Engineer: The target is a phage tail assembly protein from Pseudomonadota.

Target sequence: MSMTAKNDLKPKTDKPSVDLEVPLNTPSGVVNTITFRRGKAKDMMAAQRIESDPARRELVLMTMLAEEKLTPEDLEELDLADLAEVQAAFQSLFLRSTRQRDAVGSEGAAG

Starting nanobody: EVQLVESGGGLVQPGGSLRLSCAASGFSIIYSYMYWVRQAPGKGLEWVSEIYGINGDTKYADSVEGRFTISRDNAKNTLYLQMNSLRPEDTAVYYCAKGSRKGDESGGIRISRGQGTLVTVSS

This is the structural model for those sequences.
């Protein structure tokens, strides 16, 4: 079994992606990878207008930021192991660059 | 339970227009792949149009593109088909449908639909 070495370097466009172990069968085709673009405040505001339940809102926002044709119902069919990876990739969109090393150093130096 | 109720069909002359409605319940149409399909007398189901996703992306069969417009009112959970420049060959029972994954993981469409609404285009 070969390692996934050819996919260990993602394009520096910084679009986190997940190769699904169990592909999604959607009415528009088979999805093998979920790739997220960077989100903007307007995307979050739109998701908040559509869905009041926080768990459902996360699915809505995921489909808005995904490059693949997906609906929230498609995401409900993800294998649980794949879901964990997709959620991690999605959450990475909310992380700032670590270029501000003094902020990180201050928190770590207290110890 | 998924329920779909079509309305707005009727008798219309060639070149005329009709707007079909589909009231959906038991699910949210903005979360689903939604379709209009039709069945002409003595024929099988023909895909007409689809709308999907939060952005409302649309597609049309070649035979209706430029004449029909699919749309939805998310607040009313209602799907529409505006049919213009109607032709006798558009005569059919029209159904709105919700696409679902088939249980065999093949990615096919399982149709959930109502009783349909008859459109007759005749001079």

Analyst: Every structure and binding effect described here is predicted by computation, not measured.

Engineer: What happens with R101Y and D104I in the binder's CDR3?

Analyst: Arg101 lies against target Asn25 and forms a salt bridge with target Glu77, while Asp104 has no stable contact. Predicted binding is reduced. The mutant cannot be placed reliably, so the loss of that bridge is only a possible cause.

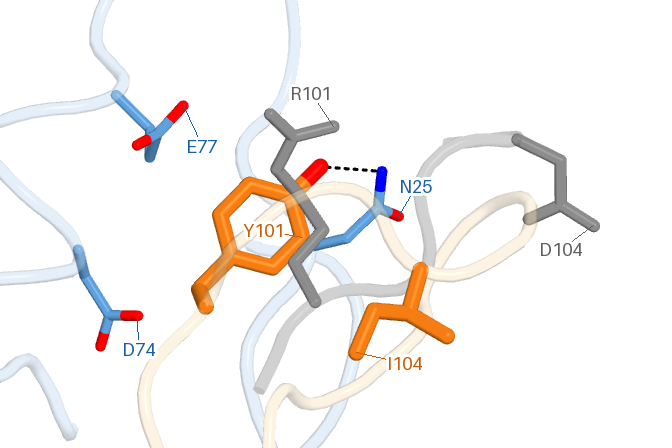
R101Y and D104I, with old side chains in gray, new ones in orange, and target Asn25, Asp74 and Glu77 in blue. Each close-up shows one of several predicted models, with close polar atoms joined by dashes; some don't hold up in repeat predictions, and the text doesn't count them.

Engineer: And R101Y alone, replacing that same partner of target Glu77?

Analyst: It also comes out behind in the prediction, with no dependable pose. In this setting, neutral tyrosine apparently cannot make up for arginine's charge pairing.

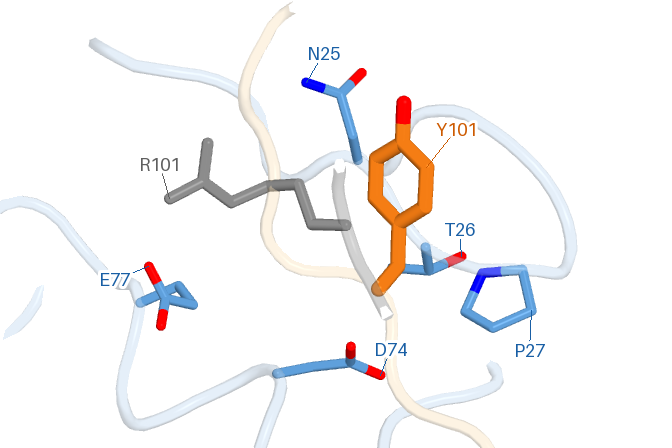
R101Y with target Asn25, Pro27, Asp74 and Glu77.

Engineer: What about I54N with S106N?

Analyst: Ile54 in CDR2 rests on target Val60 and Met64, and Ser106 in CDR3 grazes target Asn25. The mutant is far inferior by the score. Its placement is uncertain, but a polar amide probably suits that hydrophobic helix surface poorly. S106N may also contribute.

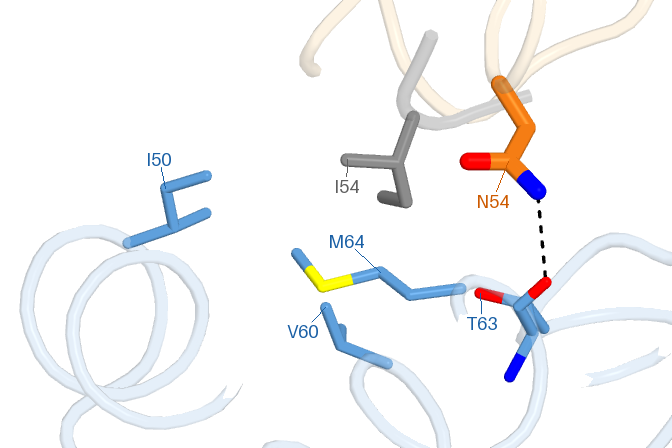
I54N with target Ile50, Val60, Thr63 and Met64.

Engineer: How does I54L fare against the same target pair, Val60 and Met64?

Analyst: Predicted binding is sharply reduced, and no clear pose emerges. Leucine matches isoleucine in size and hydrophobicity, which suggests that this patch is sensitive to where the side chain branches.

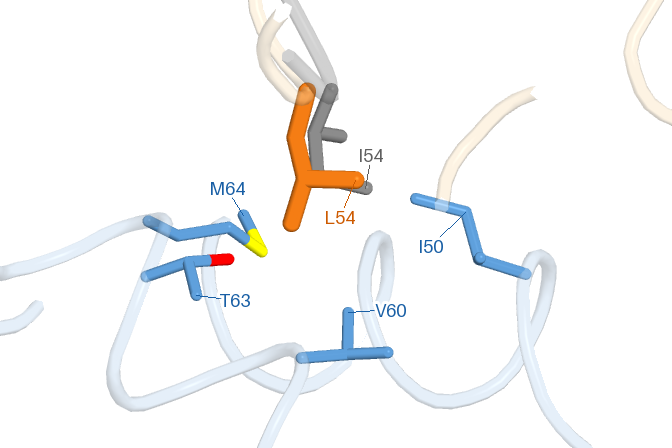
I54L with target Ile50, Val60, Thr63 and Met64.

Engineer: And S32Y with E105Y?

Analyst: Ser32 in CDR1 hydrogen-bonds to target Glu73, while Glu105 in CDR3 has no lasting partner. This mutant comes out far behind in the prediction and lacks a reliable pose. A ring might crowd serine's small space, but the two effects cannot be separated.

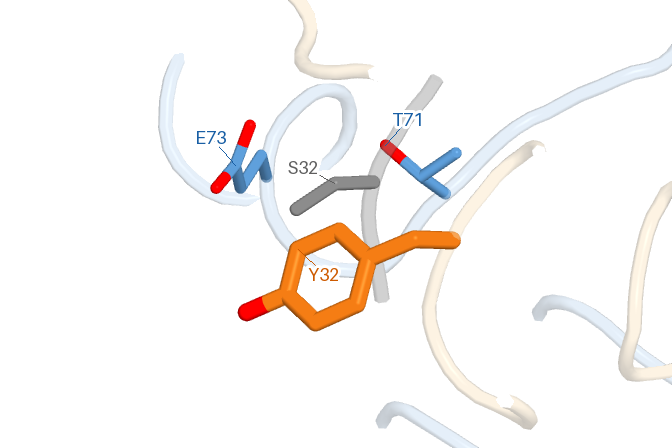
S32Y with target Thr71 and Glu73.

Engineer: What does D104I do alongside S106V?

Analyst: Asp104 has no regular contact, and Ser106 only brushes target Asn25. Predicted binding is improved, so this becomes the parent sequence for subsequent substitutions. Neither new residue touches the target consistently. The pose shifts, and binder Tyr31, Ser32 and Tyr33 lose hydrogen bonds to target Thr71, Glu73 and Asp74, respectively. The contacts do not explain the gain.

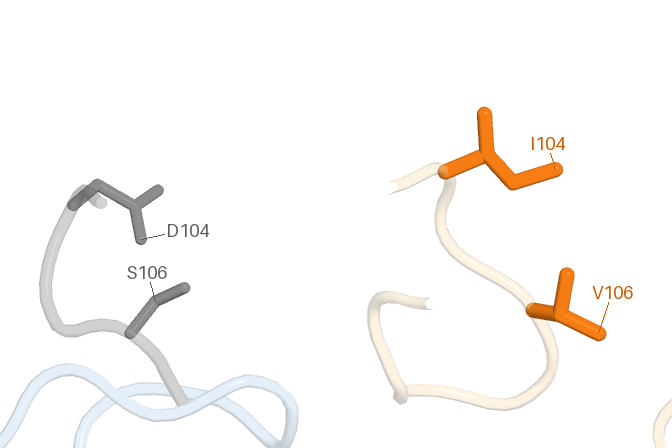
S106V and D104I, with the old binder laid onto the new pose.

Engineer: What about Y31R in CDR1?

Analyst: Tyr31 contacts target Ile50, Val60 and Pro72 and hydrogen-bonds to target Glu51. The mutant is superior by the score and becomes the parent sequence. Arg31 stays against Pro72 and forms a salt bridge with Glu51, an attraction that likely outweighs the repulsion from nearby target Arg56.

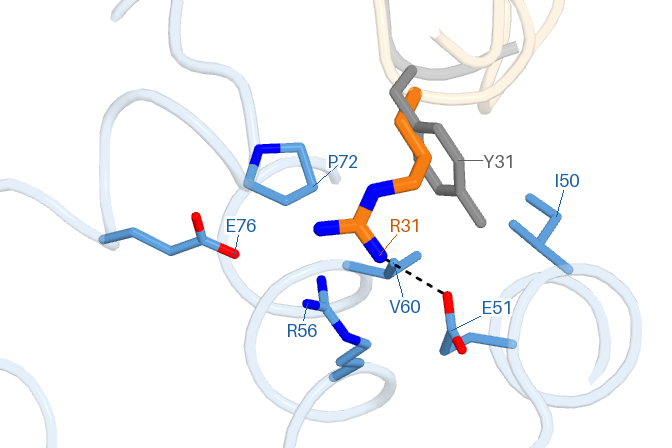
Y31R with target Ile50, Glu51, Arg56, Val60 and Pro72.

Engineer: Suppose two tyrosines become phenylalanines, with Y33F and Y52F?

Analyst: Tyr33 in CDR1 leans on target Lys69 and Thr71, and Tyr52 in CDR2 touches and hydrogen-bonds to target Thr63. Predicted binding is reduced. Phe33 keeps its neighbors and adds target Leu70, while Phe52 moves to Lys69, which also approaches the positive binder Lys59. The missing hydrogen bond and that repulsion may both matter.

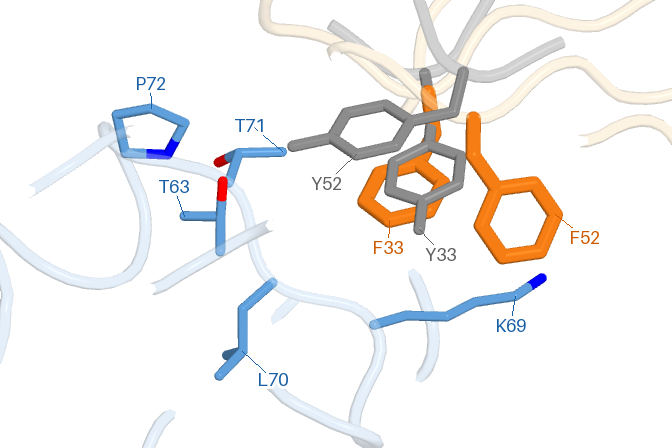
Y33F and Y52F with target Thr63, Lys69, Leu70 and Thr71.

Engineer: And Y33Q alone, where the ring meets target Lys69 and Thr71?

Analyst: It is inferior by the score. Gln33 reaches both residues, but binder Tyr52 gives up its bond to target Thr63 and settles against Lys69. The ring at 33 may help position its neighbor.

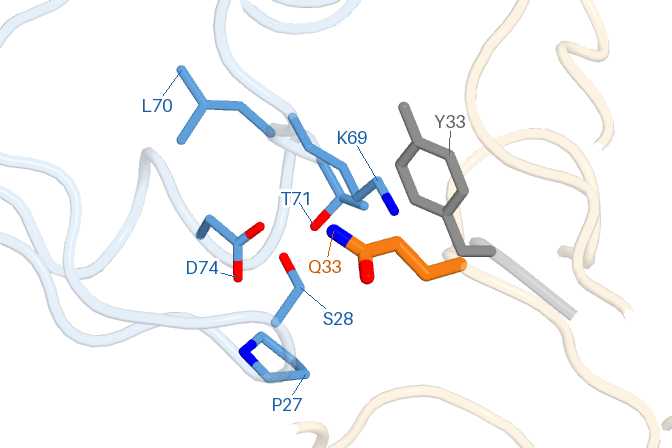
Y33Q with target Pro27, Lys69, Thr71 and Asp74.

Engineer: How about Y52I with I54Y?

Analyst: Tyr52 bonds to target Thr63, and Ile54 now nestles among target Ile50, Val60, Met64 and Pro72. The pair comes out far behind in the prediction. Tyr54 touches the same patch, while Ile52, having no hydroxyl for Thr63, lies on target Lys69. The lost bond, the added bulk at 54, or both could be responsible.

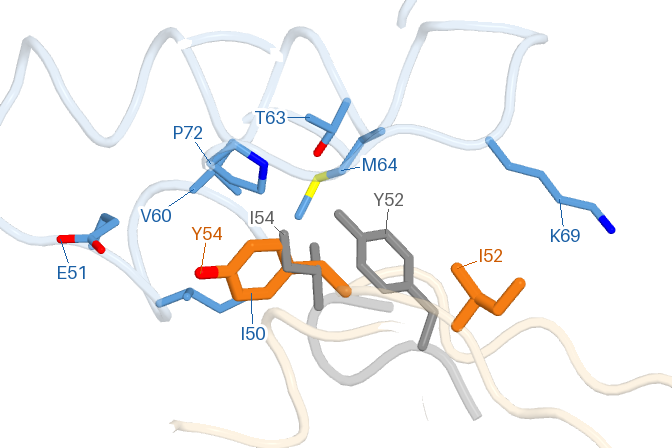
I54Y and Y52I with target Ile50, Val60, Thr63, Met64, Lys69 and Pro72.

Engineer: And Y52L with I109S?

Analyst: Tyr52 again starts on target Thr63, while Ile109 in CDR3 skims target Pro27, Ser28 and Lys69. Predicted binding is reduced. Leu52 turns to Lys69, Ser109 remains peripheral, and binder Arg101 leaves target Asn25 and Thr26. This is consistent with a useful hydroxyl at 52, though no mutant isolates it.

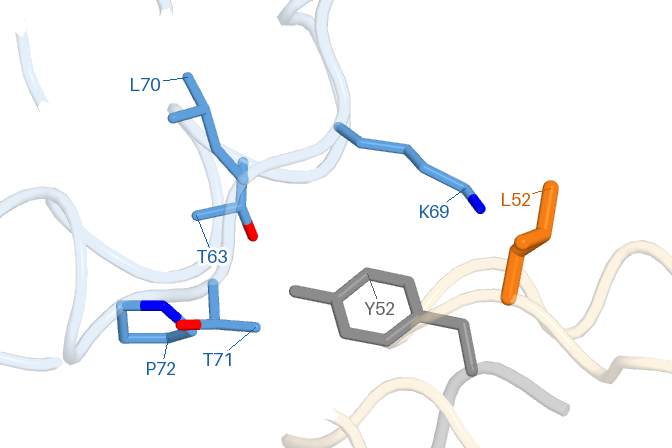
Y52L with target Thr63, Lys69 and Thr71.

Engineer: What follows from R31H with G108L?

Analyst: Arg31 pairs with target Glu51, and Gly108 in CDR3 lightly touches target Pro27 and Ser28. By the score, the mutant is far inferior. His31 hydrogen-bonds to target Glu51, Arg56 and, through its backbone, Thr71, while Leu108 stays marginal. Mostly neutral histidine gives up the salt bridge, a plausible cost, although binder Tyr52 and Arg101 lose contacts too.

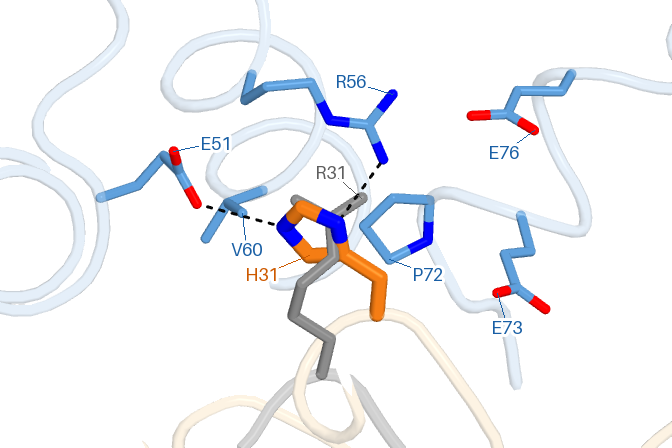
R31H with target Glu51, Arg56 and Pro72.

Engineer: What about Y33D with R110Y?

Analyst: Tyr33 sits on target Lys69 and Thr71. Arg110 in CDR3 rests against target Pro27, and their backbones share a hydrogen bond. Predicted binding is greatly reduced. Asp33 gains a salt bridge to Lys69, but Tyr110 keeps only the backbone bond, and binder Tyr52 loses its bond to target Thr63. The new charge pair seemingly cannot repay those losses.

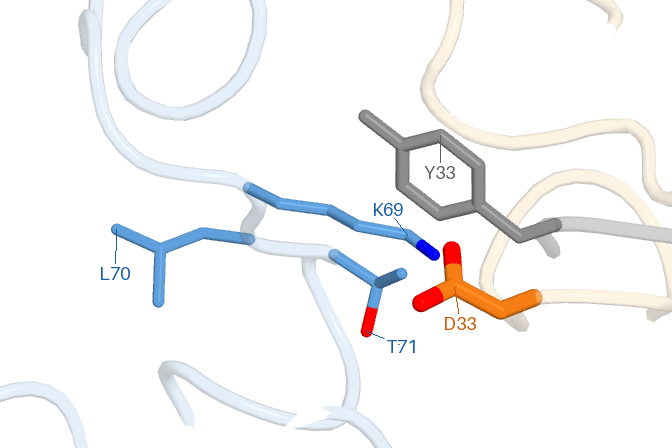
Y33D with target Lys69, Leu70 and Thr71.

Engineer: And Y35F with S100I?

Analyst: Tyr35 in CDR1 just reaches target Ser28 and Lys69, and Ser100 in CDR3 grazes target Pro27. The mutant comes out behind in the prediction. Phe35 has no persistent contact, and Ile100 still only grazes. The cost may be indirect, since binder Tyr52 and Arg101 lose contacts even as Ser32 and Tyr33 gain some.

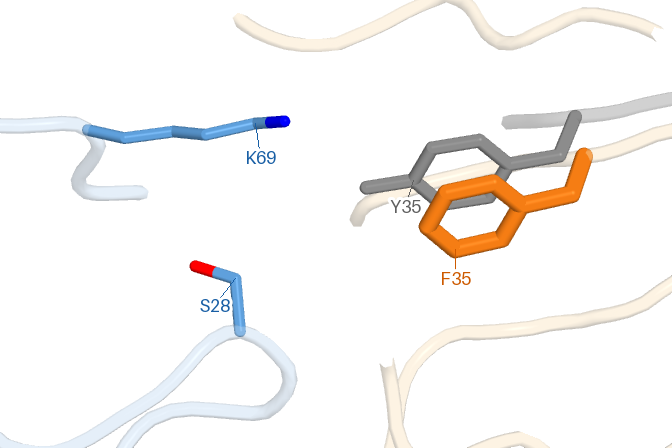
Y35F with target Ser28 and Lys69.

Engineer: How do I30M and Y33E fare together?

Analyst: Ile30 in CDR1 meets target Ile50, and Tyr33 meets target Lys69 and Thr71. Predicted binding is essentially unchanged, and the parent sequence stays. Met30 retains Ile50, while Glu33 lies along target Pro27 and Lys69, near the negative target Asp74. Binder Tyr52 loses its hydrogen bond here too, so that loss is not always decisive. A new bond from binder Asn55 to the backbone of target Met64 may compensate.

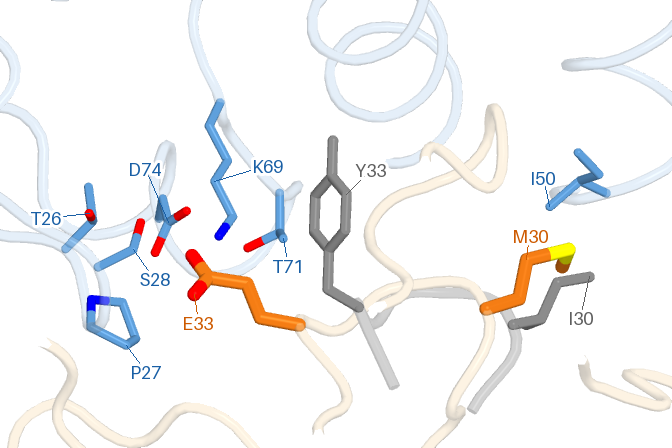
Y33E and I30M with target Pro27, Ile50, Lys69 and Asp74.

Engineer: What about D57I with R101Y?

Analyst: Asp57 in CDR2 has no stable partner, and Arg101 now lies along target Asn25, Thr26 and Pro27. The mutant comes out ahead in the prediction and becomes the parent sequence. Ile57 makes no lasting contact, but Tyr101 fits against target Pro27 and Glu73 and hydrogen-bonds to the side chain and backbone of target Asp74. Binder Arg31 also bonds to the backbone of target Ile50 and moves clear of target Arg56.

Engineer: Why does that differ from R101Y in the starting nanobody?

Analyst: There, arginine has a salt bridge to target Glu77 to lose. Here that bridge is already absent, and the shifted pose may let tyrosine reach target Asp74. D57I could also deserve credit.

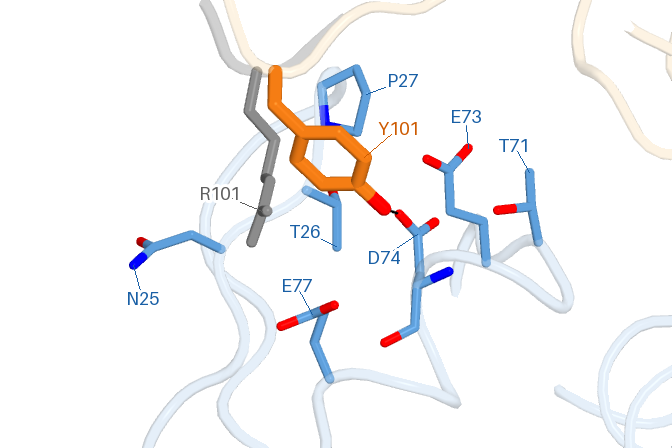
R101Y with target Pro27, Glu73, Asp74 and Glu77.

Engineer: And Y35F with Y101F?

Analyst: Tyr35 now hydrogen-bonds to target Lys69, and Tyr101 to target Asp74. The mutant is far inferior by the score, with no trustworthy pose. Only the hydroxyls are removed, so one or both probably help anchor the binder.

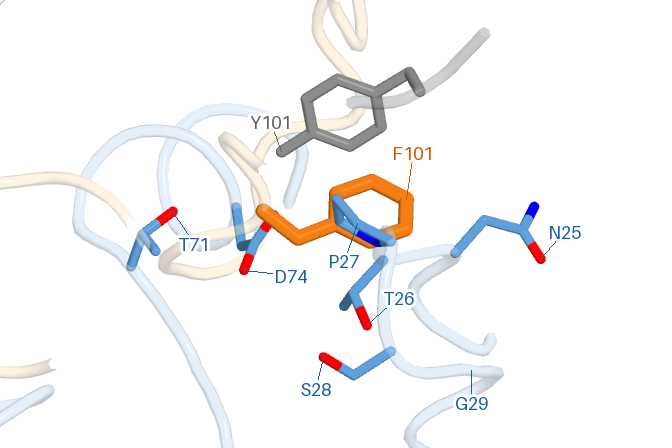
Y101F laid onto the earlier design's pose, with target Asn25, Pro27, Thr71 and Asp74.

Engineer: What happens with I30L and S100R?

Analyst: Ile30 rests on target Ile50, and Ser100 brushes target Pro27. Predicted binding is reduced. Both replacements keep those contacts, but binder Tyr35 loses its bond to target Lys69, and binder Tyr101 comes away from target Pro27 and Glu73. These losses may outweigh a new salt bridge from binder Lys98 to Glu73.

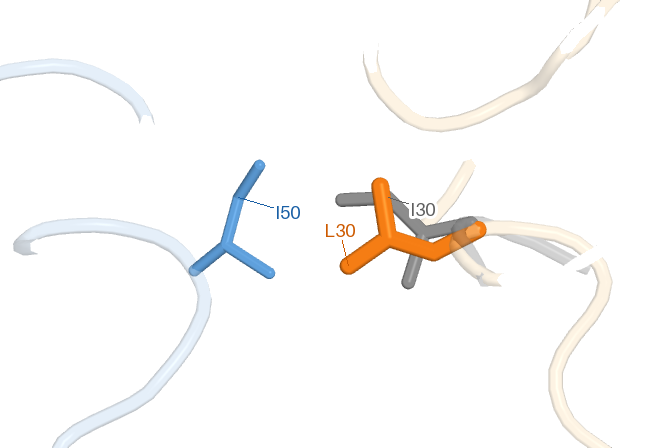
I30L with target Ile50.

Engineer: And I30T with G108S?

Analyst: Ile30 again starts against target Ile50, while Gly108 skims target Pro27 and Ser28. The mutant comes out far behind in the prediction, and its placement is unresolved. Smaller, more polar threonine may weaken the hydrophobic contact, though replacing glycine could also restrict CDR3.

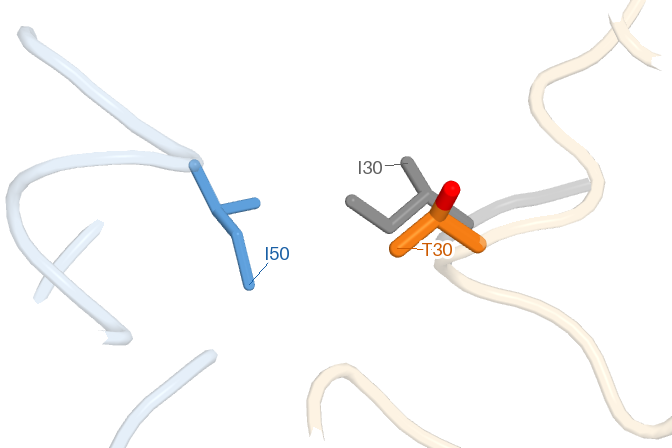
I30T laid onto the earlier design's pose, with target Ile50.

Engineer: Which design is best overall?

Analyst: The one carrying Y31R, D57I, R101Y, D104I and S106V. It is far superior to the start by the score, and its interface is predicted with moderate confidence.

Final sequence: EVQLVESGGGLVQPGGSLRLSCAASGFSIIRSYMYWVRQAPGKGLEWVSEIYGINGITKYADSVEGRFTISRDNAKNTLYLQMNSLRPEDTAVYYCAKGSYKGIEVGGIRISRGQGTLVTVSS

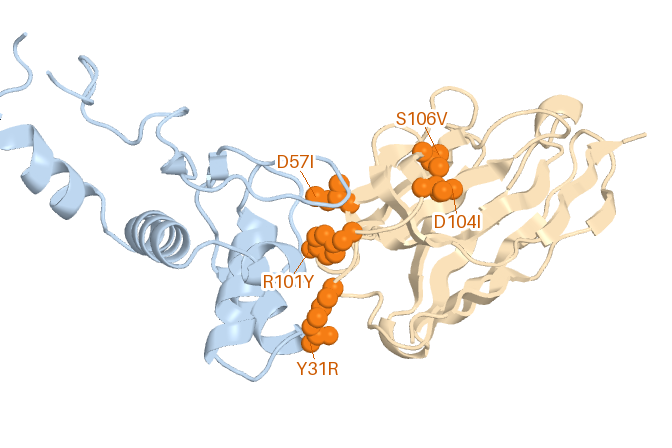
The final complex, with the target pale blue, the binder pale orange, and side chains that differ from the start as orange spheres.

Engineer: So what does this target want from a binder?

Analyst: The predictions favor isoleucine at binder position 54, fitted against target Ile50, Val60, Met64 and Pro72, and positively charged arginine at 31, facing target Glu51. Tyrosine at 33 covers target Lys69 and Thr71 and is preferred to glutamine, although glutamate is tolerated alongside I30M.

With less certainty, because the evidence comes from paired substitutions, they favor a hydrophobic residue at 30 against target Ile50, and tyrosines at 35, 52 and 101 that hydrogen-bond to target Lys69, Thr63 and Asp74, respectively. Tyr101 is favored only with the other retained substitutions. Binder Glu50 pairing with target Lys69, and binder Arg110 lying on target Pro27, complete the modelled interface.

The predictions argue against reshaping Ile54, even to leucine, removing those tyrosine hydroxyls, or trading established packing for a new salt bridge.